The target was a triacylglycerol lipase from Actinomycetes.

Target sequence: MTMRRVVAALASAAALTLAAPASAFAADPAPAPAPAPASQPVEPPVMSPHSPEGVPAGPVGPAFLTWPAASTHSKLHPGSRPIGANDWTCKPAAGTRPVVLIPGTGEDAFATWSAYARRLKAAGLCVYTFNVNPVTNPIDEAKPFSGHIRSSAQFLGTFVDRVLASTGAEKVDLVGHSQGGGPLPRAYLKYEGGAVKVNQLIGLVPSNYGTTVYGLDRLLAKEGTPASWALGTNARLHNNYALPEQLMGSPFLTELNAGGLTQPGVKYTVITTRYDDVVTPWTNALIHEPGVTNIVMQDLCRLDHTDHFGFTYDPVALQVVLNTLQPARAKAPLCVYVPGYVQ

Starting minibinder sequence: MKEIDFSGRSRFNMVVVLNFLAQHLKDPEDRKIAEKLLRVVNRYYGGESAAAAIAAEDDDVAPYLVVDDDGNLHLNEEKIDELIRKVEEQ

A model of the two together, with the target as the first chain:
């Protein structure tokens, strides 16, 4: 007695779940077409406060050296803009592409990218970033990138189209953190026709195979149970779907990763740290497919102790990103001590 | 680096799991533990350096907390796993 009845029964909370019918082995079936995404619950993107059409509209904030300082600034000054980001007059230099910087779950554009946006713009790149899908009924900050990842991927598509129209470019480079370095852009590439518009995806500590979060992922292993229903109820009450969608074994990641994690015509780079304390185990960031470049910071610099949130403030990792975006200008990263104290 | 400022370290996953437990554990004593732990984590990483030492004297929460060799506050994974199993079994 099976998952179809468990889902329906849990919606009522009053019914016991029933097992599914037995599977059929009548013939060696041809590979079924992927389940049509016809019943996709793609909710429209919701704009974040102070970011009309996804674009931060507040004051320009300083480029901070640490995530906690930048995050505190975002709380005090909603809609803060990273230095150098979203210059809609920018035209990409020959041999470069516009760069779209994608935040992760519960992050905003300023807190994530205040350091990177300035540095990439100073390197001659056109740089863009956005906010979308805030948590609803928040206790505090309406934190973005909390809604369904598929919905945020749809908005990424709208935003990329705007960047391409503004710059005249044929493709963008994507640089993303956490959700924004893995599941979100990968959903855009796979489901929203993004692969023809993207040259490369550079994922920073991405949640490609999900995370355990102290064992919350086990609540998904028994679909149709009261425990798995409780997790879905929490997400529904707060528009916080991105969190359970990134747990290991989630239905979302299982479907997204089916058939492989990459799309033809897109170059993939994963940059991660052994000290990742959010994507657990840290190896869940890695894409083990032909042509993918996987970089572990400690293989490059043993002094680097960067963690998940500190990653976008790690100057060694920033040089690796610059080298990936501008290989003709690549420089050996200077290996320095990077503390792992940020959250 | 002589002093490591562990403000903010590992906080995200701890807040996520503790908020979930505080909302979904049916036993009110278990919910109380989750709520206390959430306050300890938020105070400690909010700059109240004494919060961990004060929590170590609270028999309800001390078993759920670990300070690692670098001085960072973490949740005891086995104890949190016990609480997650309680949600699973409800």
């Amino acid at each position: 007695m099976t998952m179809r009845r468990v889902v329906a029964a849990l919606a009522s909370a009053a019914a016991l779940t029933l097992a599914a019918p037995a599977s059929a082995f009548a013939a060696d079936p041809a590979p079924a077409p992927a389940p049509a995404p016809a019943s996709q619950p793609v909710e429209p993107p919701v704009m974040s406060p102070h970011s009309p059409e996804g674009v931060p509209a507040g004051p320009v904030g300083p480029a901070f050296l640490t995530w906690p300082a930048a995050s505190t600034h975002s709380k005090l000054h909603p809609g803060s803009r990273p230095i150098g980001a979203n210059d809609w007059t920018c035209k990409p230099a020959a041999g470069t592409r516009p760069v779209v910087l994608i935040p992760g779950t519960g992050e905003d554009a300023f807190a994530t990218w205040s350091a990177y946006a300035r540095r990439l713009k100073a390197a001659g790149l056109c740089v863009y970033t956005f906010n979308v899908n805030p948590v609803t009924n928040p206790i505090d900050e309406a934190k973005p990138f909390s809604g369904h990842i598929r919905s945020s991927a749809q908005f990424l598509g709208t935003f990329v189209d705007r960047v391409l129209a503004s710059t005249g470019a044929e493709k963008v480079d994507l640089v993303g953190h956490s959700q924004g370095g893995g599941p979100l852009p990968r959903a855009y590439l796979k489901y929203e026709g993004g692969a023809v518009k993207v040259n490369q995806l550079i994922g920073l500590v991405p949640s490609n195979y999900g995370t355990t979060v102290y064992g919350l992922d086990r609540l998904l292993a028994k679909e149709g149970t009261p425990a798995s229903w409780a997790l879905g109820t929490n997400a529904r009450l707060h528009n916080n779907y991105a969190l359970p969608e990134q747990l290991m074994g989630s239905p979302f990641l299982t479907e997204l990763n089916a058939g492989g994690l990459t799309q033809p015509g897109v170059k993939y780079t994963v940059i991660t740290t052994r000290y990742d304390d959010v994507v657990t185990p840290w190896t869940n960031a890695l894409i083990h497919e032909p042509g993918v470049t996987n970089i572990v910071m400690q293989d490059l610099c043993r002094l680097d102790h960067t963690d998940h949130f500190g990653f976008t403030y790690d100057p060694v990792a920033l040089q690796v990103v610059l080298n990936t975006l501008q290989p003709a200008r690549a420089k050996a990263p200077l290996c320095v001590y990077v503390p792992g104290y940020v959250q | 680096m002589k002093e490591i400022d562990f403000s903010g370290r590992s906080r995200f996953n701890m807040v996520v799991v503790l908020n979930f437990l505080a909302q979904h554990l049916k036993d009110p004593e278990d919910r109380k533990i989750a709520e206390k732990l959430l306050r300890v984590v938020n105070r400690y990483y909010g700059g109240e350096s004494a919060a961990a030492a004060i929590a170590a004297e609270d028999d309800d929460v001390a078993p759920y907390l670990v300070v690692d060799d670098d001085g960072n506050l973490h949740l005891n994974e086995e104890k949190i796993d016990e609480l997650i199993r309680k949600v699973e079994e409800q």

All structures and effects on binding described here were computational predictions, and none was measured.

## Variant 1: positions 10 and 75

The binder received S10->M and L75->K. Loop residue S10 had hydrogen-bonded to target D277, while strand residue L75 had packed against target Y214. The variant ranked far lower, and the starting design remained the parent sequence. No reliable binding pose emerged. Removing a hydroxyl beside an aspartate or putting a charge into a hydrophobic contact could each have been responsible.

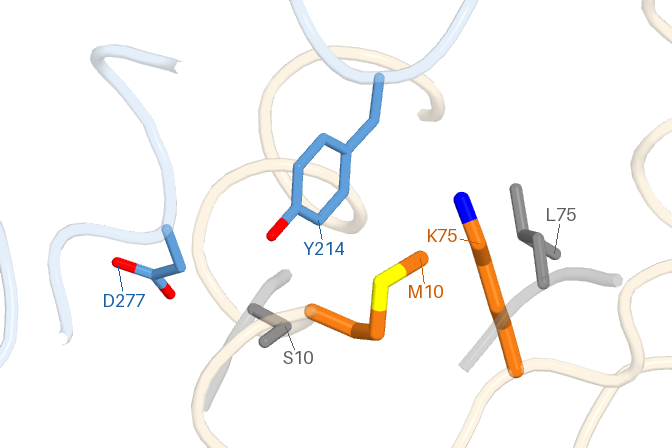
S10->M and L75->K are shown with target Y214 and D277, with old side chains gray, new ones orange and target residues blue. Here and below, any dashes link polar atoms that lie close in one sampled model; the text counts only contacts that most of the models share.

## Variant 2: positions 11 and 17

R11->M and V17->K altered the binder's first helix, where R11 had touched target Q343 and V17 had rested on target Y214 and L216. Predicted binding was greatly reduced, and the complex could not be modelled with confidence. Lysine probably suited that hydrophobic patch poorly, although its effect was not isolated.

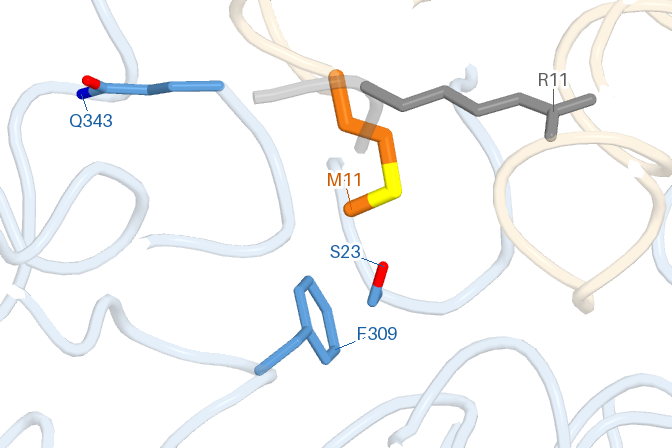
R11->M is shown with target S23, F309 and Q343.

## Variant 3: positions 16 and 77

V16->Y replaced a first-helix valine lying against target V213 and L243, and E77->T replaced a fifth-helix glutamate lying against target Y214. This variant ranked higher and became the parent sequence. Binder Y16 packed against target L216 and L243, while T77 kept the Y214 contact. Binder F6 and R9 gained packing with target Y275 and Y341, respectively, though N13 lost its hydrogen bond to the target D277 backbone. The aromatic ring may have covered the leucines better, but the mutations shared the credit.

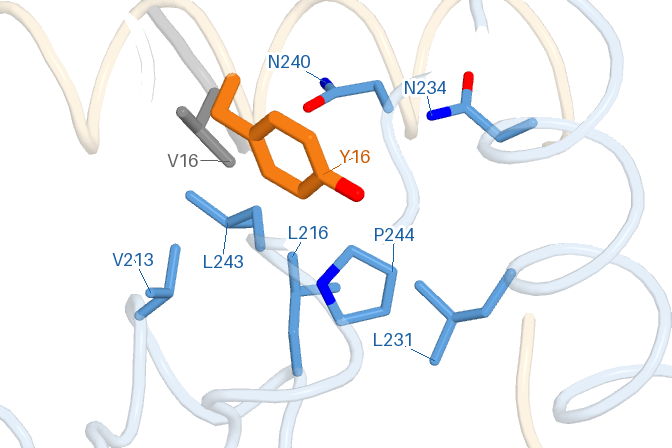
V16->Y is shown with nearby target residues, including V213, L216 and L243.

## Variant 4: positions 13 and 87

N13->F was paired with V87->W. Binder N13, in the first helix, had packed against target V213 and Y214 and hydrogen-bonded to the V278 backbone; V87, in the fifth, had only grazed target L219 and A227. The pair ranked far lower and yielded no dependable pose. Phenylalanine could not supply asparagine's hydrogen bond, and either large ring may have crowded the interface.

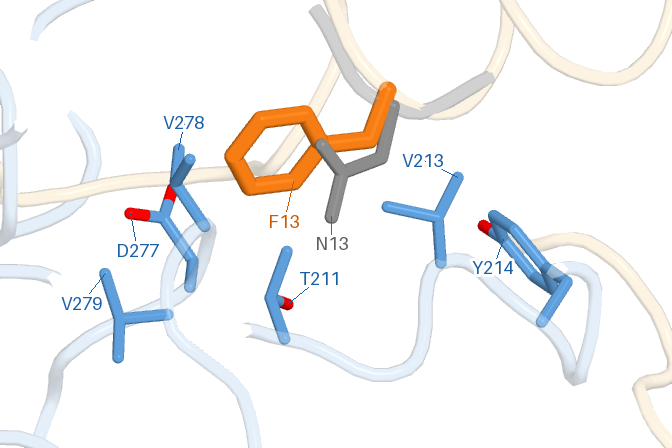
N13->F is overlaid on the parent pose near target V213, Y214 and V278.

## Variant 5: positions 9 and 80

The mutations were R9->K and I80->H. Binder loop residue R9 had both hydrogen-bonded to and packed against target Y341, and helical I80 had contacted target Y214. Predicted binding was reduced. Both replacements still touched their tyrosines, but K9 made no hydrogen bond, and binder I84 lost contact with target Y214 and L216. The missing bond or histidine's greater polarity may have explained the decline.

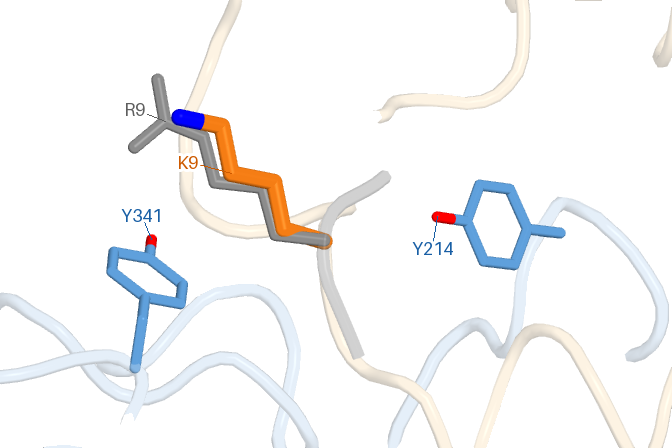
R9->K is shown with target Y214 and Y341.

## Variant 6: positions 13 and 81

N13->D changed the binder's hydrogen-bonding partner for the target V278 backbone, and D81->Y changed a fifth-helix residue that had formed a salt bridge with target R218. The variant ranked far lower, with no trustworthy pose. Aspartate resembles asparagine in shape but lacks its hydrogen-bond donor, and tyrosine cannot form a salt bridge, so either loss could have mattered.

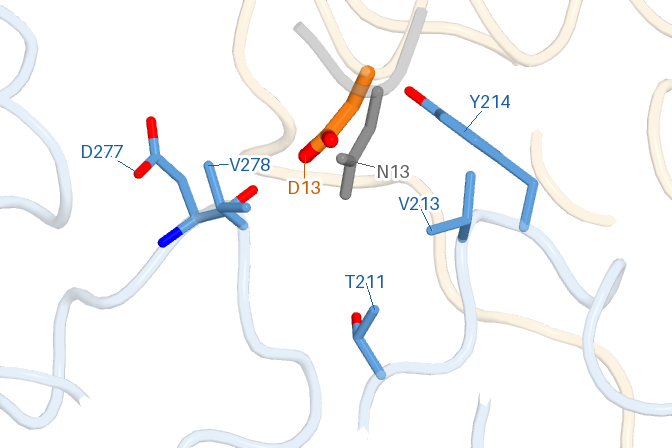
N13->D is overlaid on the parent pose near target V213, D277 and V278.

## Variant 7: positions 20 and 88

Next came F20->M and E88->V. In the binder's first helix, F20 had contacted target L216, L219, A230, L231 and N234. In the fifth, E88 had formed salt bridges with target R218 and K222 and touched L219. Predicted binding was sharply reduced. M20 reached only target L216 and L231, and V88 only L219. Lost charge pairing was a plausible cause, though methionine's flexibility may also have contributed.

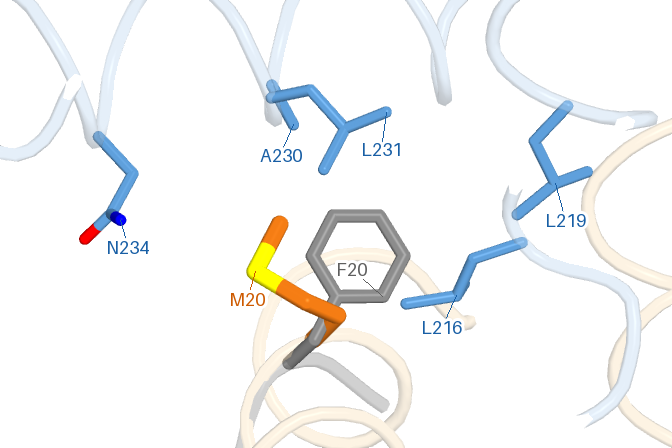
F20->M is shown with target L216, L219, A230, L231 and N234.

## Variant 8: positions 17 and 20

V17->A and F20->V shortened binder side chains that had faced target Y214 and L216, and the surface around target L216 and L231, respectively. Predicted binding was improved, making this the new parent sequence. The binder shifted, with A17 retaining valine's partners and V20 touching target L216 and L231. Binder Y16 gained target V213, while Q23 and H24 formed hydrogen bonds to target N234 and the A230 backbone, respectively. The smaller pair apparently let the helix settle differently. Since M20 had touched the same leucines, those contacts alone did not explain the gain.

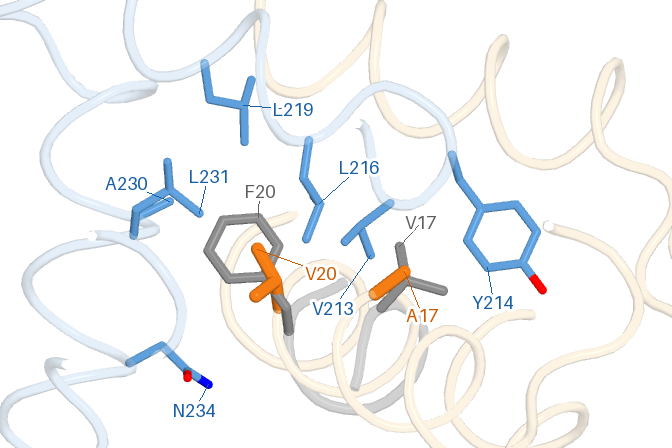
F20->V and V17->A are shown with target residues including Y214, L216 and L231.

## Variant 9: positions 12 and 13

F12->M and N13->M altered neighbors in the binder's first helix. F12 had nestled among target T105, L243, V278 and F309, while N13 had bonded to the V278 backbone. This variant ranked far lower. In a shifted pose, M12 touched only target F309, and M13 packed against target V213 and V278 without the hydrogen bond. Flexible methionines seemed to replace neither the ring nor the amide.

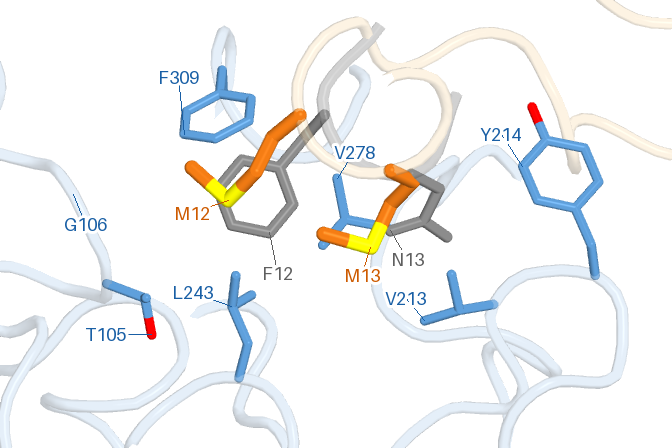
F12->M and N13->M are shown with target residues including L243, V278 and F309.

## Variant 10: positions 12 and 77

Here F12->M, at the binder's contact with the pocket around target F309, accompanied T77->L, at a contact with target Y214. Predicted binding was again greatly reduced. The pose moved, and M12 kept only F309. L77 still touched Y214, but binder I84 lost target Y214 and G215. The repeated loss of pocket contacts pointed toward the methionine.

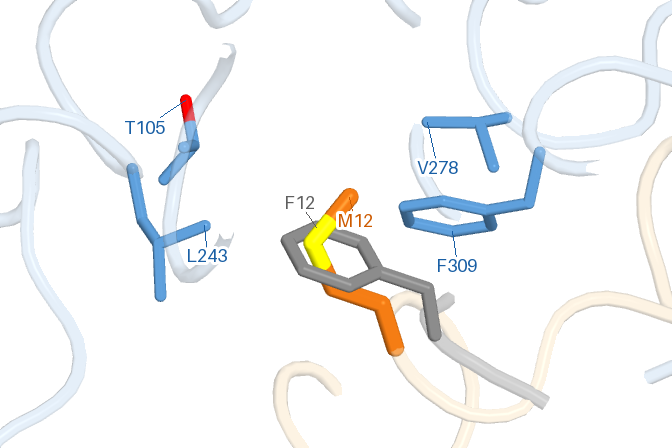
F12->M is shown with target T105, L243, V278 and F309.

## Variant 11: positions 11 and 12

R11->P was combined with F12->M. The backbone of binder R11 had hydrogen-bonded to target Q343, beside the pocket-filling F12. The combination ranked far lower. The binder moved, P11 touched target V342 instead, and M12 reached V278 and F309 but missed T105 and L243. Proline lacks a backbone NH, which may have compounded the apparent cost of losing the aromatic ring.

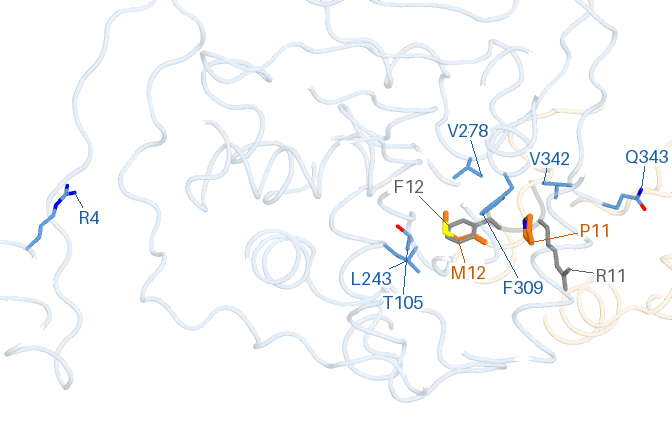
F12->M and R11->P are shown with target residues including F309, V342 and Q343.

## Variant 12: positions 72 and 77

N72->W replaced a binder strand residue touching target Y341, and T77->D replaced one touching target Y214. Predicted binding was essentially unchanged, and the parent sequence was retained. After a shift in pose, W72 still met Y341, whereas D77 scarcely reached Y214. Binder R9 and S10 gained backbone hydrogen bonds to target Y341 and D277, respectively, while I84 lost target L219. Gains and losses may have cancelled.

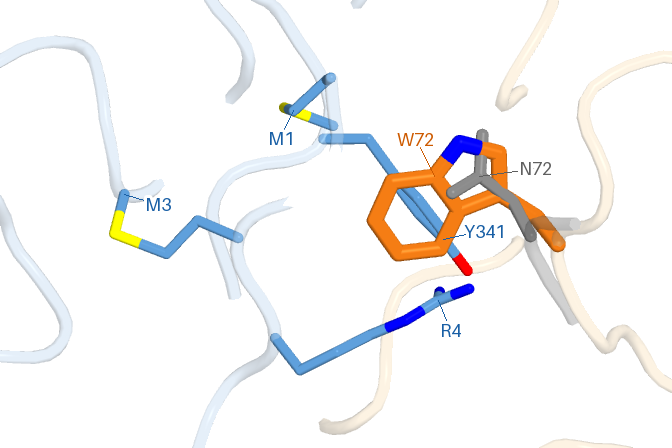
N72->W is shown with target M1, M3, R4 and Y341.

## Variant 13: positions 20 and 88

V20->L and E88->W enlarged two binder side chains. V20 had contacted target L216 and L231; E88 had lain against target R218, L219 and K222, forming a salt bridge with R218. The variant ranked far lower, and its placement on the target was uncertain. Tryptophan removed the complementary charge, and leucine may have fitted the helix's adjusted position poorly.

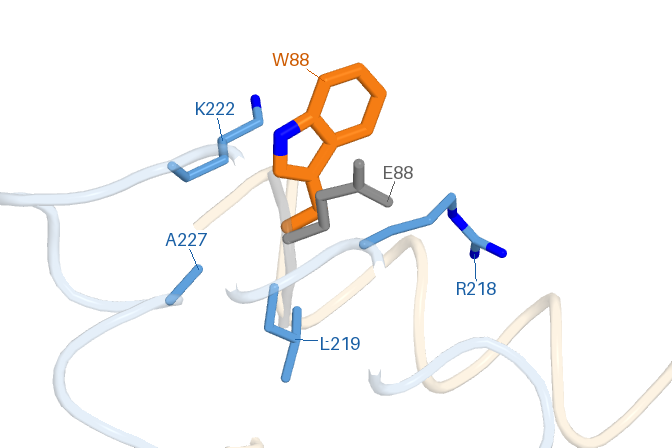
E88->W is overlaid on the parent pose near target R218, L219, K222 and A227.

## Variant 14: positions 13 and 74

N13->A removed the binder amide bonded to the target V278 backbone, and H74->L changed a strand residue that had only brushed target Y341. Predicted binding was much reduced. The binder was repositioned, leaving A13 against target L219 and L74 without a consistent partner. The hydrogen bonds from binder Q23 and H24 also disappeared. N13 had probably helped fix the helix in place.

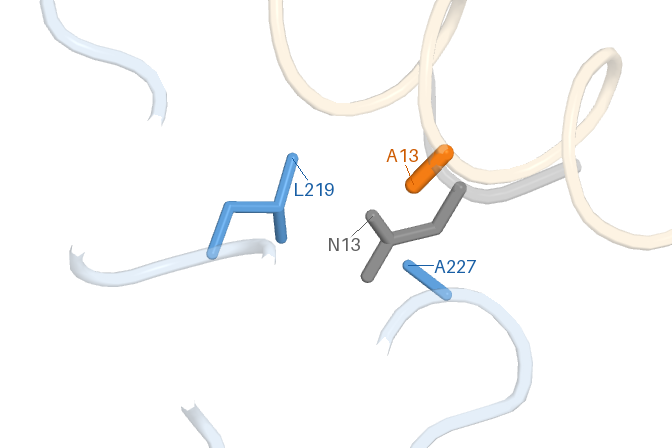
N13->A is shown near target L219 and A227, with the old binder overlaid on the new pose.

## Variant 15: positions 6 and 20

F6->Y and V20->S each introduced a hydroxyl. Binder loop residue F6 had packed against target Y275 and D277, and V20 against target L216 and L231. The result ranked far lower. Although the pose shifted, Y6 preserved its contacts, whereas S20 kept only L216. A small polar side chain facing leucines was the likelier liability.

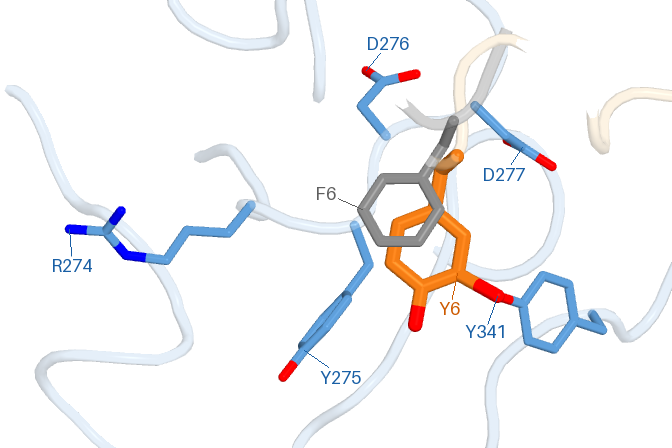
F6->Y is shown with target residues including Y275, D277 and Y341.

## Variant 16: positions 9 and 88

R9->F changed the binder arginine hydrogen-bonded to target Y341, and E88->K changed the glutamate paired with target R218. Predicted binding was greatly reduced, and no convincing pose was found. Phenylalanine could not preserve the side-chain hydrogen bond, and lysine was probably repelled by target R218 and K222.

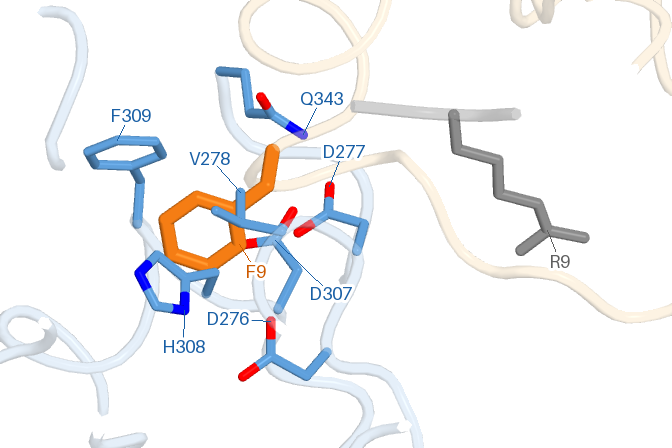
R9->F is overlaid on the parent pose near target D277, F309 and Q343.

## Variant 17: positions 75 and 88

L75->R was tested with E88->P. Binder L75 had rested on target Y214, and E88 had supplied a salt bridge to target R218. This variant ranked far lower and could not be placed reliably. Arginine added charge to a hydrophobic contact, while proline removed the salt bridge and may have distorted the helix end.

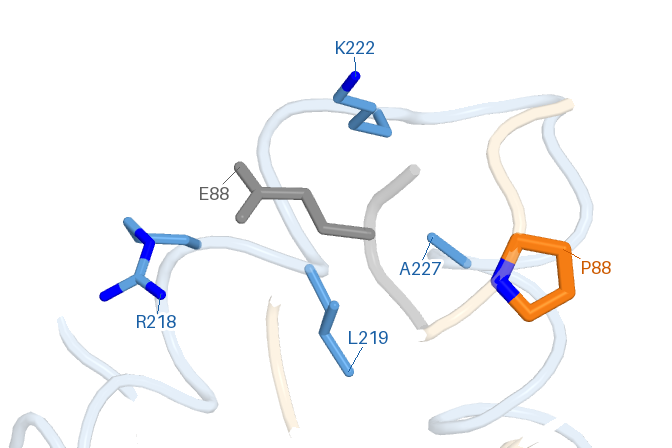
E88->P is overlaid on the parent pose near target R218, L219, K222 and A227.

## The final design

Variant 8 was the best overall, carrying V16->Y, V17->A, F20->V and E77->T. It ranked far higher than the starting design, and its interface was predicted with confidence.

Final sequence: MKEIDFSGRSRFNMVYALNVLAQHLKDPEDRKIAEKLLRVVNRYYGGESAAAAIAAEDDDVAPYLVVDDDGNLHLNTEKIDELIRKVEEQ

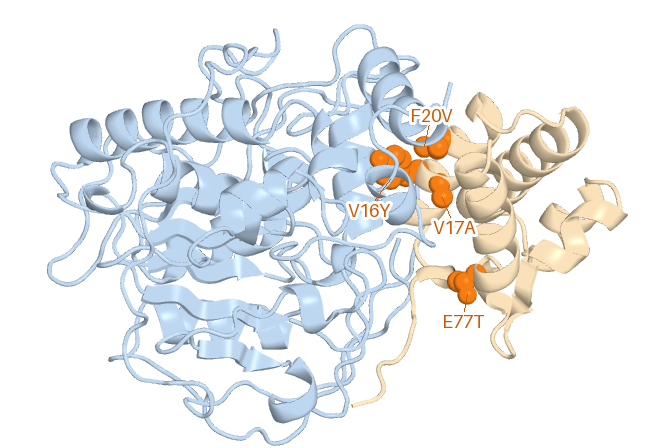
The final complex is shown with the target pale blue, the binder pale orange and the mutated side chains as orange spheres.

Because mutations came in pairs, preferences at single positions remained inferences. The predictions favored a binder whose first helix carried aromatic F12 against target T105, L243, V278 and F309, the N13 amide against the target V278 backbone, and Y16 over target V213, L216 and L243. Small nonpolar residues at binder positions 17 and 20 together suited the surface formed by target Y214, L216 and L231.

Around that helix, the predictions favored hydrophobic binder residues at 75, 80 and 84 against target Y214, acidic ones at 81 and 88 near target R218, and R9 bonded to target Y341. Binder positions 72 and 77 appeared more tolerant. The changes to avoid, judged by these predictions, were methionine at 12, loss of the amide at 13, positive charge at 17 or 75, serine at 20, and loss of the negative charge at 81 or 88.